Antibody Fv variants against an alphaproteobacterial histidine kinase

The target is a histidine kinase from Alphaproteobacteria, or possibly one domain of it: MTLGGDGTAAFGRPGGESSRKACTRPIDLAHLSRQTLGDREIEREVLDLFVQQAVSVCDQLGAASPVERLRLAHALKGAARGVGAFAIADCVGRIETQPDDSGAVRHLSALIEEARDFIASISR

The starting Fv, numbered sequentially along each chain: VH: QVQLQESGAGLVKPSETLSLTCGVAGGSPRGYAWSWIRQPPGKGLEWIGEIVPGIFTNYNPSLKSRVTISVDTSKSQFSLKLSSVTAADTAVYYCARRLLRGRLGHSLDYWGQGTLVTVSS VL: DIQMTQSPSILSASVGDRVTITCRASQSIGYYLAWYQQKPGKAPTLVIYDASRLGSGVPSRFSGTESGTEFTLTISSLQPDDFATYYCQQRYNYRSTFGQGTKLEIK

The predicted pose of the binder on its target:
């Protein structure tokens, strides 16, 4: 009577959609390429600018007043989305909306280091 | 040939917002960074900030949150807003272009002629 | 923050002189330095980019050199058109800064 199998939902899901990028990439390179019209020199320049801004913001967040913290977080979130650093954008968004989350700043630092390593690896 | 031209009100009252527009003729605003620089009378150059259209903005931290730079790609224009102005913001304001690639990508290769903005009651 | 310190602030010289203007960075900036010339009432114009490369249309009497954190602009034989104010600018980090300027005067 209940063979309507259903709970087969638990078997889930076949493997993931091929168009979805692996979550481990710090920078969505397809997004970045669209924003830079495929120019690799421009990509390098904007990634360099982004990393410099990200490090600066991260260094300032711990001592920033609540107003300054929101401004810094908002600016970095925009830049991160612009270059395709969506994990960083999400982390900064948490800082922007959850000021008591002290662990998010530590997480942001780790994400920035991952992005720096990734950018260095693709510059070769 | 790219040409840049600043426009906006030449007189702004204290505590109000300074607003300027830079028109870009002879090229697309994409693929470049677009900068604002100012020079108080008799003094040196101060970088205000830049925008990379569709990607991000960079601002001089000494101006804190008073600066907003934006772009309208359909009109080939970019704009500066500087809030809560005082007499210290009296200056000639320049717009300029920075190429995002090549060896020139670290310099401002085209400048507007500049426009004087006076902050006075 | 990267500070750019120019010297001298004012330089008096005669036509035909060799002149040198110096800019010192507060930290290493590689070759990411430009020199601009500005005449009264005019916008600055690019003279040197990447520390040592001539801008378009700039006479060969202009040259730039770097050594560590010290950058120089040299005019090998000063012409009347060269009397102006000169600025260095770093573009190493995301926040650009200018030197305070050197006014090159007749005398």
């Amino acid at each position: 009577m209940t063979l309507g199998g259903d709970g087969t939902a638990a078997f889930g899901r076949p493997g993931g959609e091929s168009s979805r990028k692996a979550c481990t990439r710090p920078i969505d390179l397809a997004h970045l390429s669209r924003q830079t019209l495929g120019d690799r020199e421009i990509e390098r320049e904007v990634l360099d600018l982004f990393v410099q801004q990200a490090v600066s913001v991260c260094d300032q967040l711990g001592a920033a007043s609540p107003v300054e913290r929101l401004r810094l977080a908002h600016a970095l979130k925009g830049a991160a989305r612009g270059v395709g650093a969506f994990a960083i954008a999400d982390c900064v968004g948490r800082i922007e909306t959850q000021p008591d989350d002290s662990g998010a700043v530590r997480h942001l630092s780790a994400l920035i280091e991952e992005a720096r390593d990734f950018i260095a690896s693709i510059s070769r | 040939q790219v040409q840049l031209q600043e426009s906006g009100a030449g007189l702004v009252k204290p505590s109000e917002t300074l607003s300027l527009t830079c028109g870009v003729a002879g090229g697309s605003p994409r693929g470049y960074a677009w900068s604002w620089i100012r020079q108080p009378p008799g003094k040196g150059l101060e970088w205000i900030g830049e925008i990379v259209p569709g990607i991000f903005t960079n601002y001089n931290p000494s101006l804190k949150s008073r600066v907003t730079i934006s772009v309208d790609t359909s009109k080939s224009q970019f704009s500066l807003k500087l809030s809560s102005v005082t007499a210290a913001d009296t200056a000639v304001y320049y717009c300029a272009r920075r190429l995002l690639r090549g060896r020139l990508g670290h310099s401002l290769d085209y400048w507007g002629q500049g426009t004087l903005v006076t902050v006075s009651s | 923050d990267i500070q750019m310190t120019q010297s001298p602030s004012i330089l008096s010289a005669s036509v035909g002189d060799r002149v040198t203007i110096t800019c010192r960075a507060s930290q290493s900036i590689g070759y990411y330095l430009a020199w601009y010339q500005q005449k009264p009432g005019k916008a600055p114009t690019l003279v040197i980019y990447d520390a040592s490369r001539l801008g378009s249309g700039v006479p060969s009497r202009f040259s730039g050199t770097e050594s560590g954190t010290e950058f120089t602009l040299t005019i090998s034989s000063l012409q009347p058109d060269d009397f102006a104010t000169y600025y260095c600018q770093q573009r190493y980090n995301y926040r650009s800064t200018f030197g305070q300027g050197t006014k090159l005067e007749i005398k």

Every structure and binding effect described here is a computational prediction, not a measurement.

In round 1, heavy-chain I55A and H106I leave the Fv a much weaker predicted binder than the starting design, which is the initial reference. Heavy-chain I55, in CDR-H2, rests against target Q35, V46 and G82, while H106, in CDR-H3, has no stable contact. The variant cannot be placed on the target with confidence. Losing most of the isoleucine's nonpolar surface is a plausible cause, but an effect of H106I cannot be excluded. Neither substitution is kept.

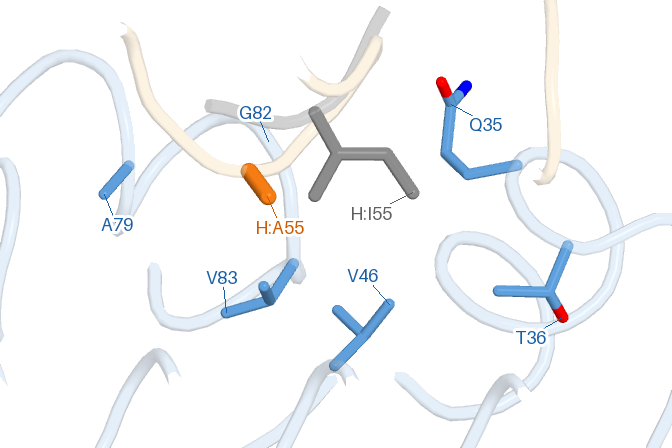
Heavy-chain I55A near target Q35, V46 and G82, with the old side chain gray, the new one orange and target residues blue. In every panel, a dashed line is a polar contact in that particular model; the text counts only contacts that most of the models share.

Round 2 pairs heavy-chain G31V with light-chain N93L, and predicted binding resembles that of the reference. Glycine in CDR-H1 only grazes target I42, whereas valine lies against T36, L37 and I42. Light-chain position 93 just brushes target Q52 with either side chain. The pose shifts, adding a backbone hydrogen bond from heavy-chain G54 to target Q35 but loosening heavy-chain R101 against target D39. Gains and losses may cancel, and the reference stays.

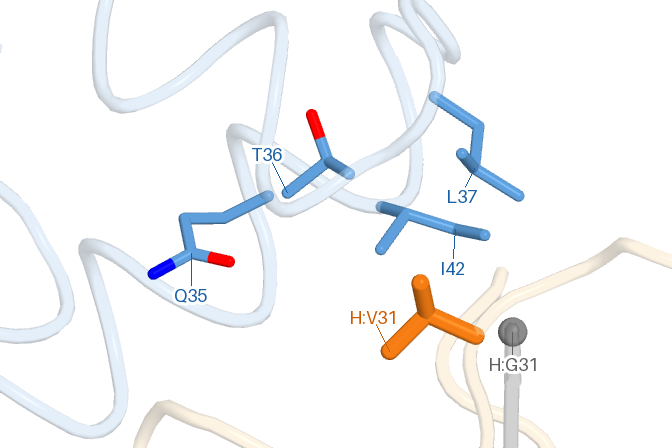
Heavy-chain G31V beside target Q35, T36, L37 and I42.

The heavy-chain L100H variant, built from the reference in round 3, is predicted to be neither stronger nor weaker. The CDR-H3 leucine covers target I42 and E45. Histidine keeps I42 and trades E45 for contact and a hydrogen bond with target D39, while heavy-chain R101 loses its salt bridge to that aspartate. One polar partner seems simply to replace another, and the substitution is not retained.

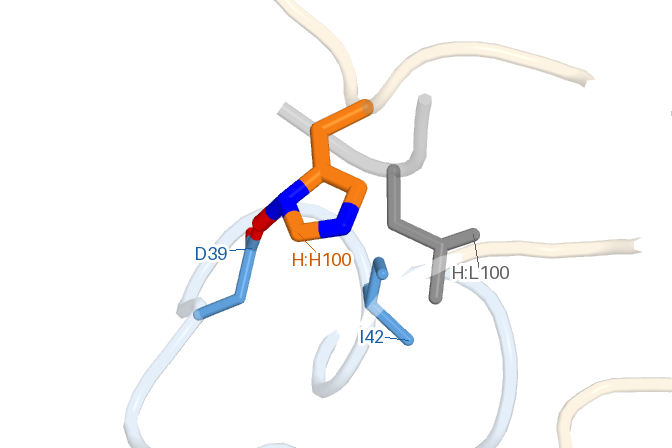
Heavy-chain L100H with target D39 and I42, the old binder overlaid on the new pose.

In round 4, heavy-chain G31L and F56L make the Fv a much stronger predicted binder. Leucine at position 31 reaches target T36, L37 and I42. At position 56, phenylalanine contacts target L49 and A79, and leucine adds V46 and F50, suggesting that a branched aliphatic side chain fits between these helical residues better than a flat ring.

Elsewhere, the heavy-chain T57 backbone gains a hydrogen bond to target Q53, and light-chain R91 a salt bridge to target E45. Light-chain Y94 gains target L49 but loses Q53 and its backbone hydrogen bond to Q52. Neither substitution can be credited alone, and both enter the new reference.

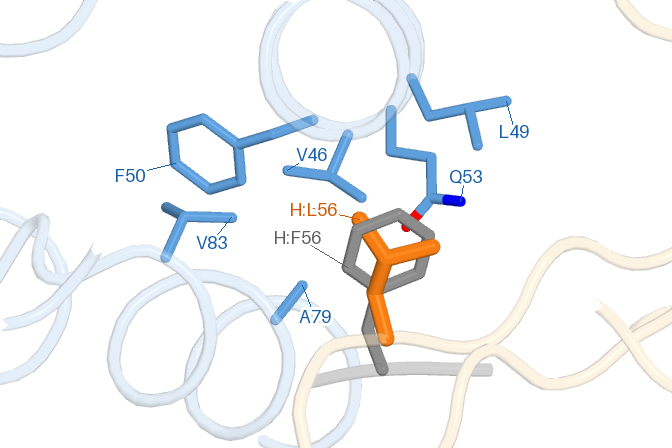
Heavy-chain F56L among target V46, L49, F50 and A79.

Computed binding by the heavy-chain E50L variant in round 5 trails far behind the reference. Glutamate and leucine alike only skim target L49, so the added hydrophobicity buys no real contact. Although some contacts form elsewhere, heavy-chain L56 loses target V46 and light-chain R91 loses its salt bridge to target E45. The glutamate may help position the binder's own basic side chains. It stays in place.

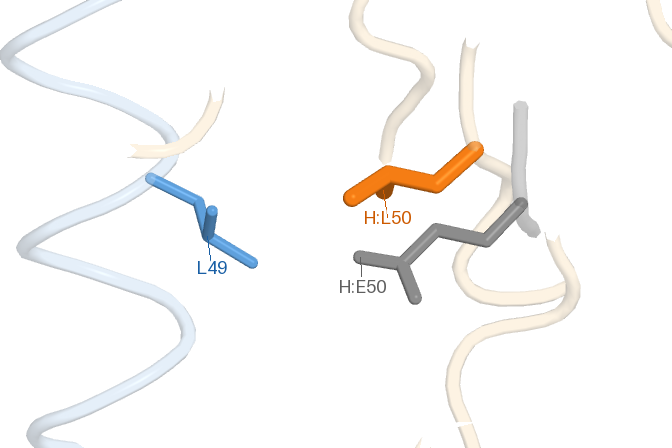
Heavy-chain E50L near target L49.

Round 6 builds heavy-chain N58R from the reference and yields a much weaker binder in the prediction. Both side chains lie against target L49, but with arginine the pose shifts. Heavy-chain L31 loses target L37, heavy-chain L56 loses target V46, and the backbone hydrogen bond from heavy-chain T57 to target Q53 disappears. A long, charged side chain is probably hard to accommodate beside this nonpolar patch, and it is dropped.

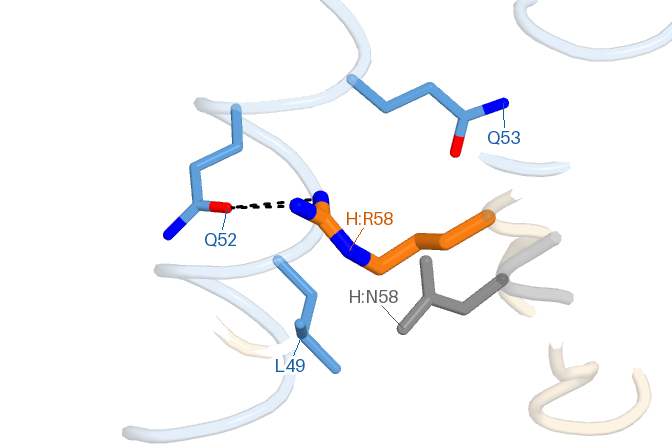
Heavy-chain N58R beside target L49, Q52 and Q53.

In round 7, light-chain S96F leaves the Fv a stronger predicted binder. Neither serine nor phenylalanine at this CDR-L3 position makes steady contact with the target, and heavy-chain L56 loses target V46, so the contacts do not explain the gain. The ring might brace the binding loops from within the Fv. S96F joins heavy-chain G31L and F56L in the reference.

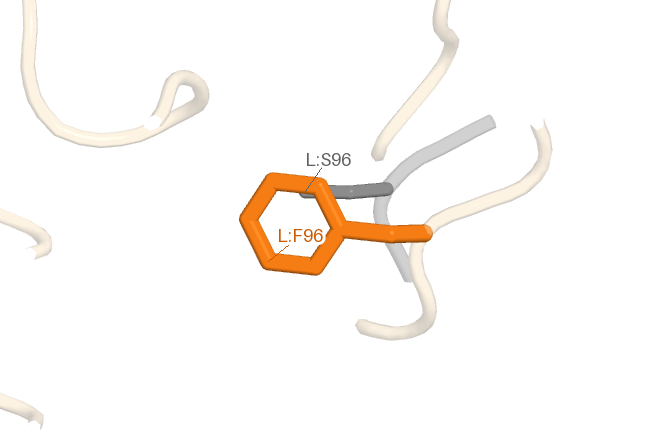
Light-chain S96F, with no target residue close enough to show.

With heavy-chain R30Y and light-chain R91N in round 8, predicted binding falls far short of the reference. Heavy-chain position 30 has no lasting target contact before or after. Light-chain R91 forms a salt bridge with target E45, which the shorter, neutral asparagine cannot replace. Heavy-chain H106 and light-chain Y94 engage E45 instead. The lost charge pair is a likely contributor, though the substitutions are not separated, and both are discarded.

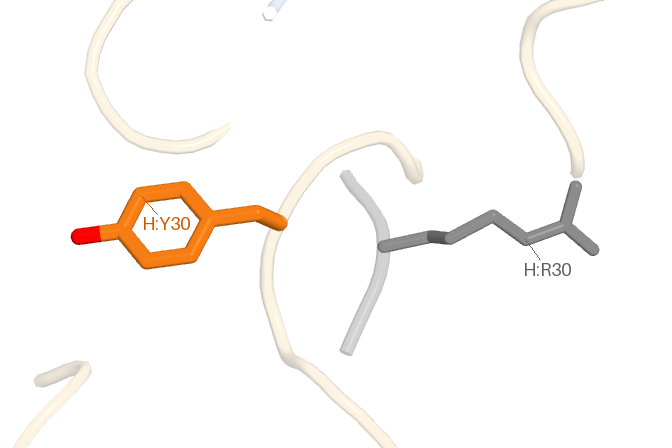
Heavy-chain R30Y, with the old binder overlaid on the new pose and no target residue near enough to draw.

The round 9 variant adds heavy-chain P53L and R101K to the reference and is modelled as the weaker binder. The CDR-H2 proline has no steady target contact, and leucine only brushes target Q35, T36, I42 and V46. The CDR-H3 arginine pairs with target D39 and E41, while lysine, with its smaller charged group, holds only D39. The pose also shifts, taking heavy-chain I55 off target V46 and heavy-chain L56 off target L49. Either substitution could be responsible, and neither is kept.

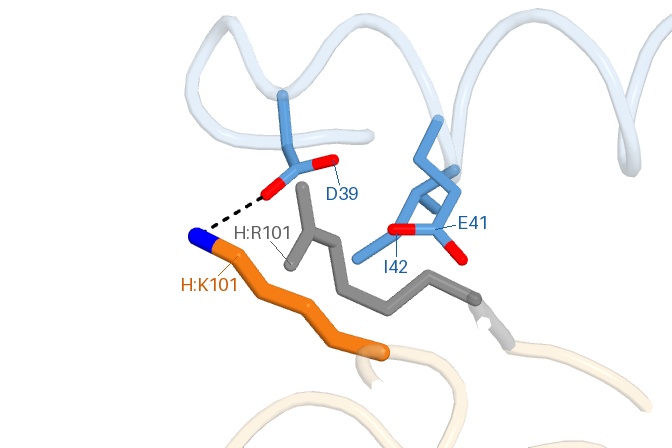
Heavy-chain R101K with target D39, E41 and I42.

In round 10, heavy-chain W34V leaves an equally good binder by computation. Neither residue at this CDR-H1 position engages the target steadily, and the other contacts hold, which may be why so large a drop in size is tolerated. The reference keeps tryptophan.

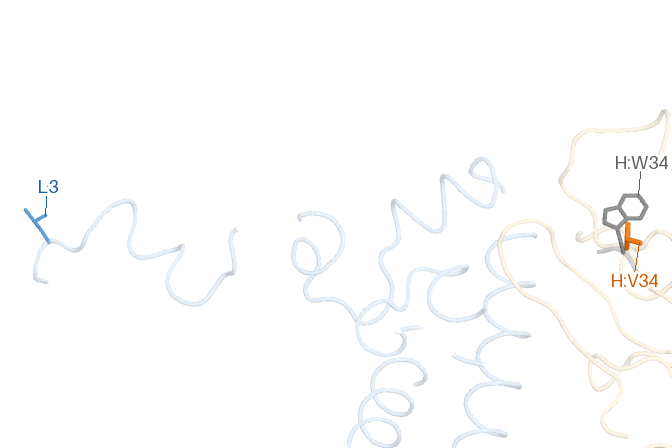
Heavy-chain W34V near target L3.

Predicted binding by the light-chain R91S variant in round 11 trails that of the reference. Serine gives up the salt bridge to target E45, and the pose shifts. Heavy-chain R101 lets go of target E41, and the heavy-chain G102 backbone moves its hydrogen bond from E41 to E45. Light-chain R91 therefore appears both to supply a favorable charge and to keep CDR-H3 aligned along the acidic helix. It is retained.

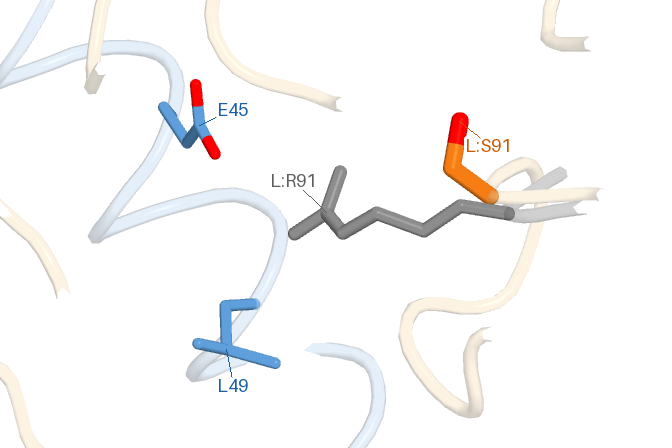
Light-chain R91S near target E45 and L49.

Round 12 builds heavy-chain G27R from the reference, and the variant is expected to bind neither more nor less strongly. This CDR-H1 position makes no stable target contact as glycine or as arginine. Extra positive charge seems of little use without an acidic partner in reach, and the reference is unchanged.

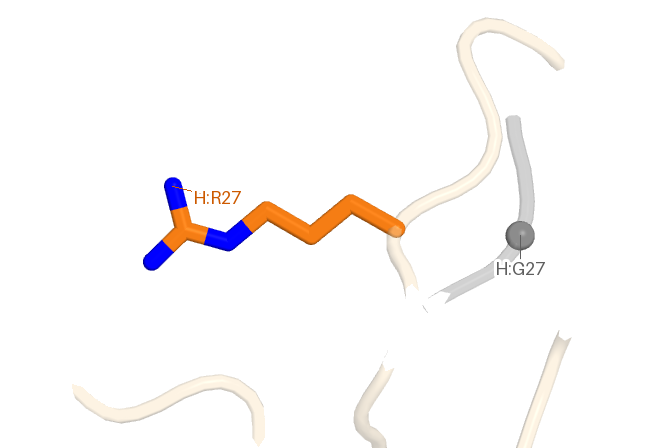
Heavy-chain G27R, with the old binder overlaid on the new pose and no target residue within drawing range.

In round 13, heavy-chain I55F and L56I leave predicted binding about as good as before. Phenylalanine keeps the contacts of position 55 with target Q35, V46 and G82 and adds T36 and V83. Isoleucine at position 56 keeps target L49 but exchanges F50 and A79 for Q53. Heavy-chain R30 gains a hydrogen bond to the target Q35 backbone, while heavy-chain T57 loses its bond to target Q53. Wider coverage at one position may offset a poorer fit at the other. The pair is not adopted.

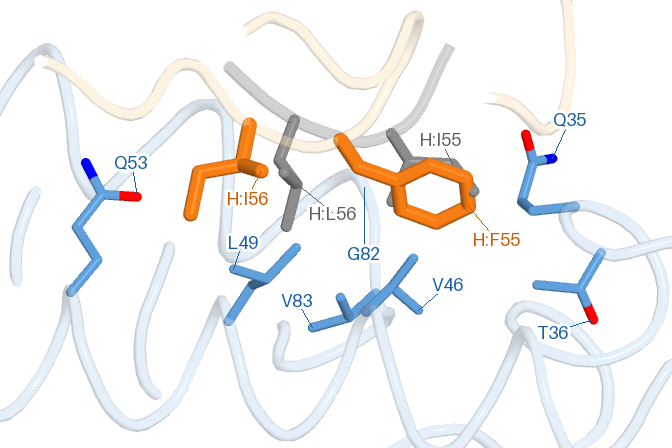
Heavy-chain I55F and L56I among target Q35, T36, V46, L49, Q53, G82 and V83.

Modelled binding with heavy-chain I55H and L56V in round 14 resembles that of the reference. Histidine leaves target Q35, V46 and G82 and only grazes G78 and A79, while valine keeps target L49 and F50 but loses A79. In the shifted pose, heavy-chain V52 and P53 settle against target L49 and V46, respectively. These neighbors may compensate, so isoleucine at position 55 does not appear indispensable. The reference stands.

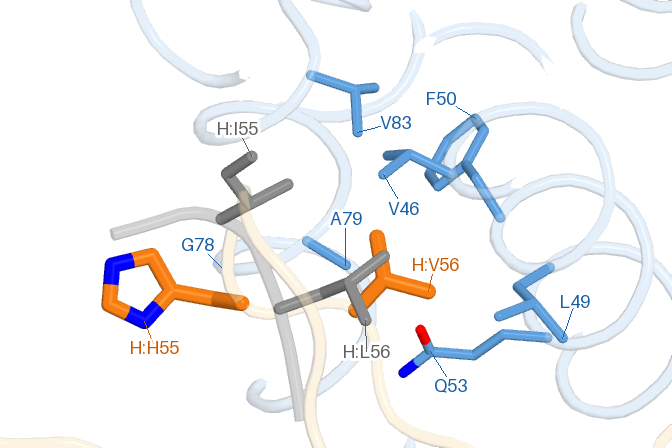
Heavy-chain I55H and L56V near target V46, L49, F50, G78 and A79.

In round 15, heavy-chain P53L is built into the reference alone and gives a much weaker predicted binder. Where proline has no steady contact, leucine skims target F11, G12, Q35, T36, I42 and V46 without seating firmly. As in round 9, the pose shifts: heavy-chain I55 loses target V46, heavy-chain L56 trades target L49 for V46 and V83, and heavy-chain T57 loses its hydrogen bond to target Q53. Proline probably maintains the shape of CDR-H2, and it stays. This substitution could account for the loss in round 9, so that round does not show lysine to be harmful.

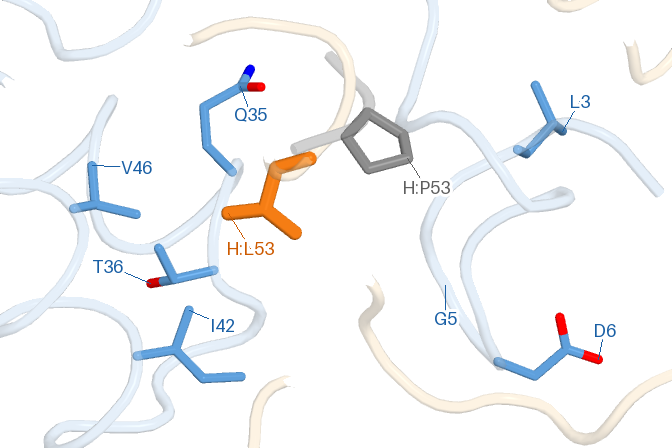
Heavy-chain P53L near target Q35, T36, I42 and V46.

Heavy-chain L31G and light-chain R91S leave the Fv a weaker predicted binder in round 16. Glycine reduces the leucine's contact with target I42 to a graze. Serine again forfeits the salt bridge to target E45, and heavy-chain R101 and G102 again release target E41. New hydrogen bonds to E45 from heavy-chain H106 and light-chain Y94 apparently do not compensate. The loss is broadly like that from R91S alone, suggesting that heavy-chain L31 contributes modestly in this setting. Neither substitution is kept.

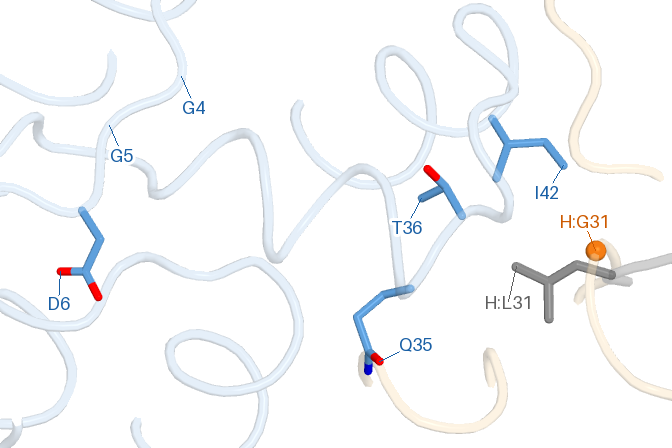
Heavy-chain L31G beside target Q35, T36 and I42.

In round 17, computed binding by the heavy-chain V52R variant lags far behind the reference. The CDR-H2 valine lightly touches target V46 and L49, whereas arginine lies against E45 and V46 and forms a salt bridge with E45. However, the pose shifts, heavy-chain R101 and G102 lose target E41, and heavy-chain E50 comes close to the like charge of target E45. The new salt bridge seems to cost more in displaced contacts than it returns, and valine is retained.

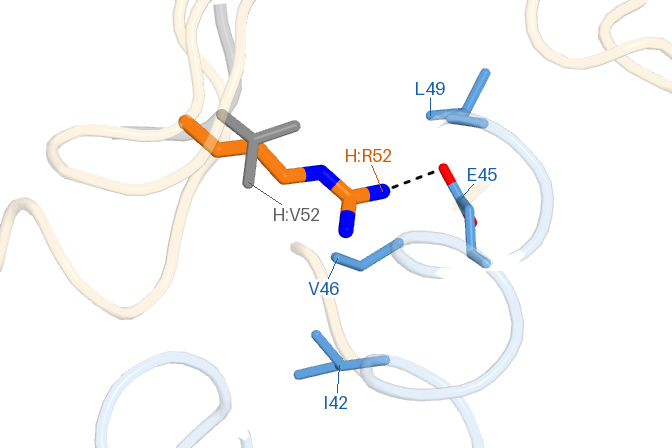
Heavy-chain V52R with target I42, E45, V46 and L49.

The best design overall is the round 7 reference, which carries heavy-chain G31L and F56L and light-chain S96F. It is predicted to bind much more strongly than the start, and its interface is modelled with confidence.

Its sequence is: VH: QVQLQESGAGLVKPSETLSLTCGVAGGSPRLYAWSWIRQPPGKGLEWIGEIVPGILTNYNPSLKSRVTISVDTSKSQFSLKLSSVTAADTAVYYCARRLLRGRLGHSLDYWGQGTLVTVSS VL: DIQMTQSPSILSASVGDRVTITCRASQSIGYYLAWYQQKPGKAPTLVIYDASRLGSGVPSRFSGTESGTEFTLTISSLQPDDFATYYCQQRYNYRFTFGQGTKLEIK

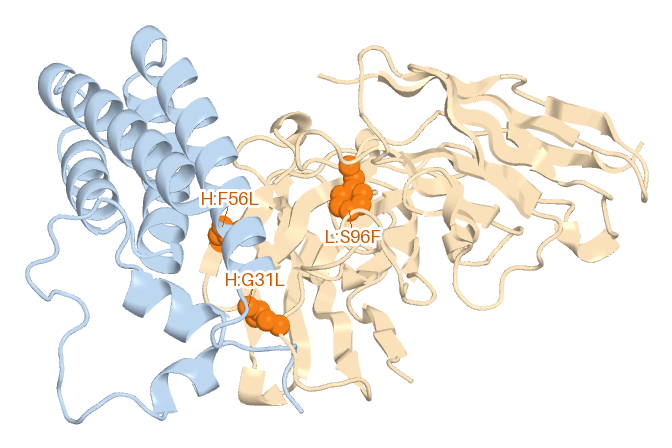
The whole final complex, with the target pale blue, the binder pale orange and the side chains that differ from the start as orange spheres.

The predictions favor a binder that meets the target's acidic stretch with well-placed positive charge: heavy-chain R98 and light-chain R91 at target E45, and heavy-chain R101 at target D39 and E41. Alongside, they favor nonpolar side chains, with heavy-chain L31 and L100 over target I42, heavy-chain I55 against target Q35, V46 and G82, and heavy-chain L56 against target L49, F50 and A79. Some alternatives at heavy-chain 55, 56 and 100 are tolerated without predicted gain. Backbone hydrogen bonds from heavy-chain T57 and G102 to target Q53 and E41 support this core, as does light-chain Y94 at target D48, L49 and Q52.

The predictions also favor heavy-chain E50 and P53 and light-chain F96, although these make little or no direct contact. They argue against short neutral residues at light-chain 91, against arginine at heavy-chain 52 or 58, and, less certainly, against alanine at heavy-chain 55.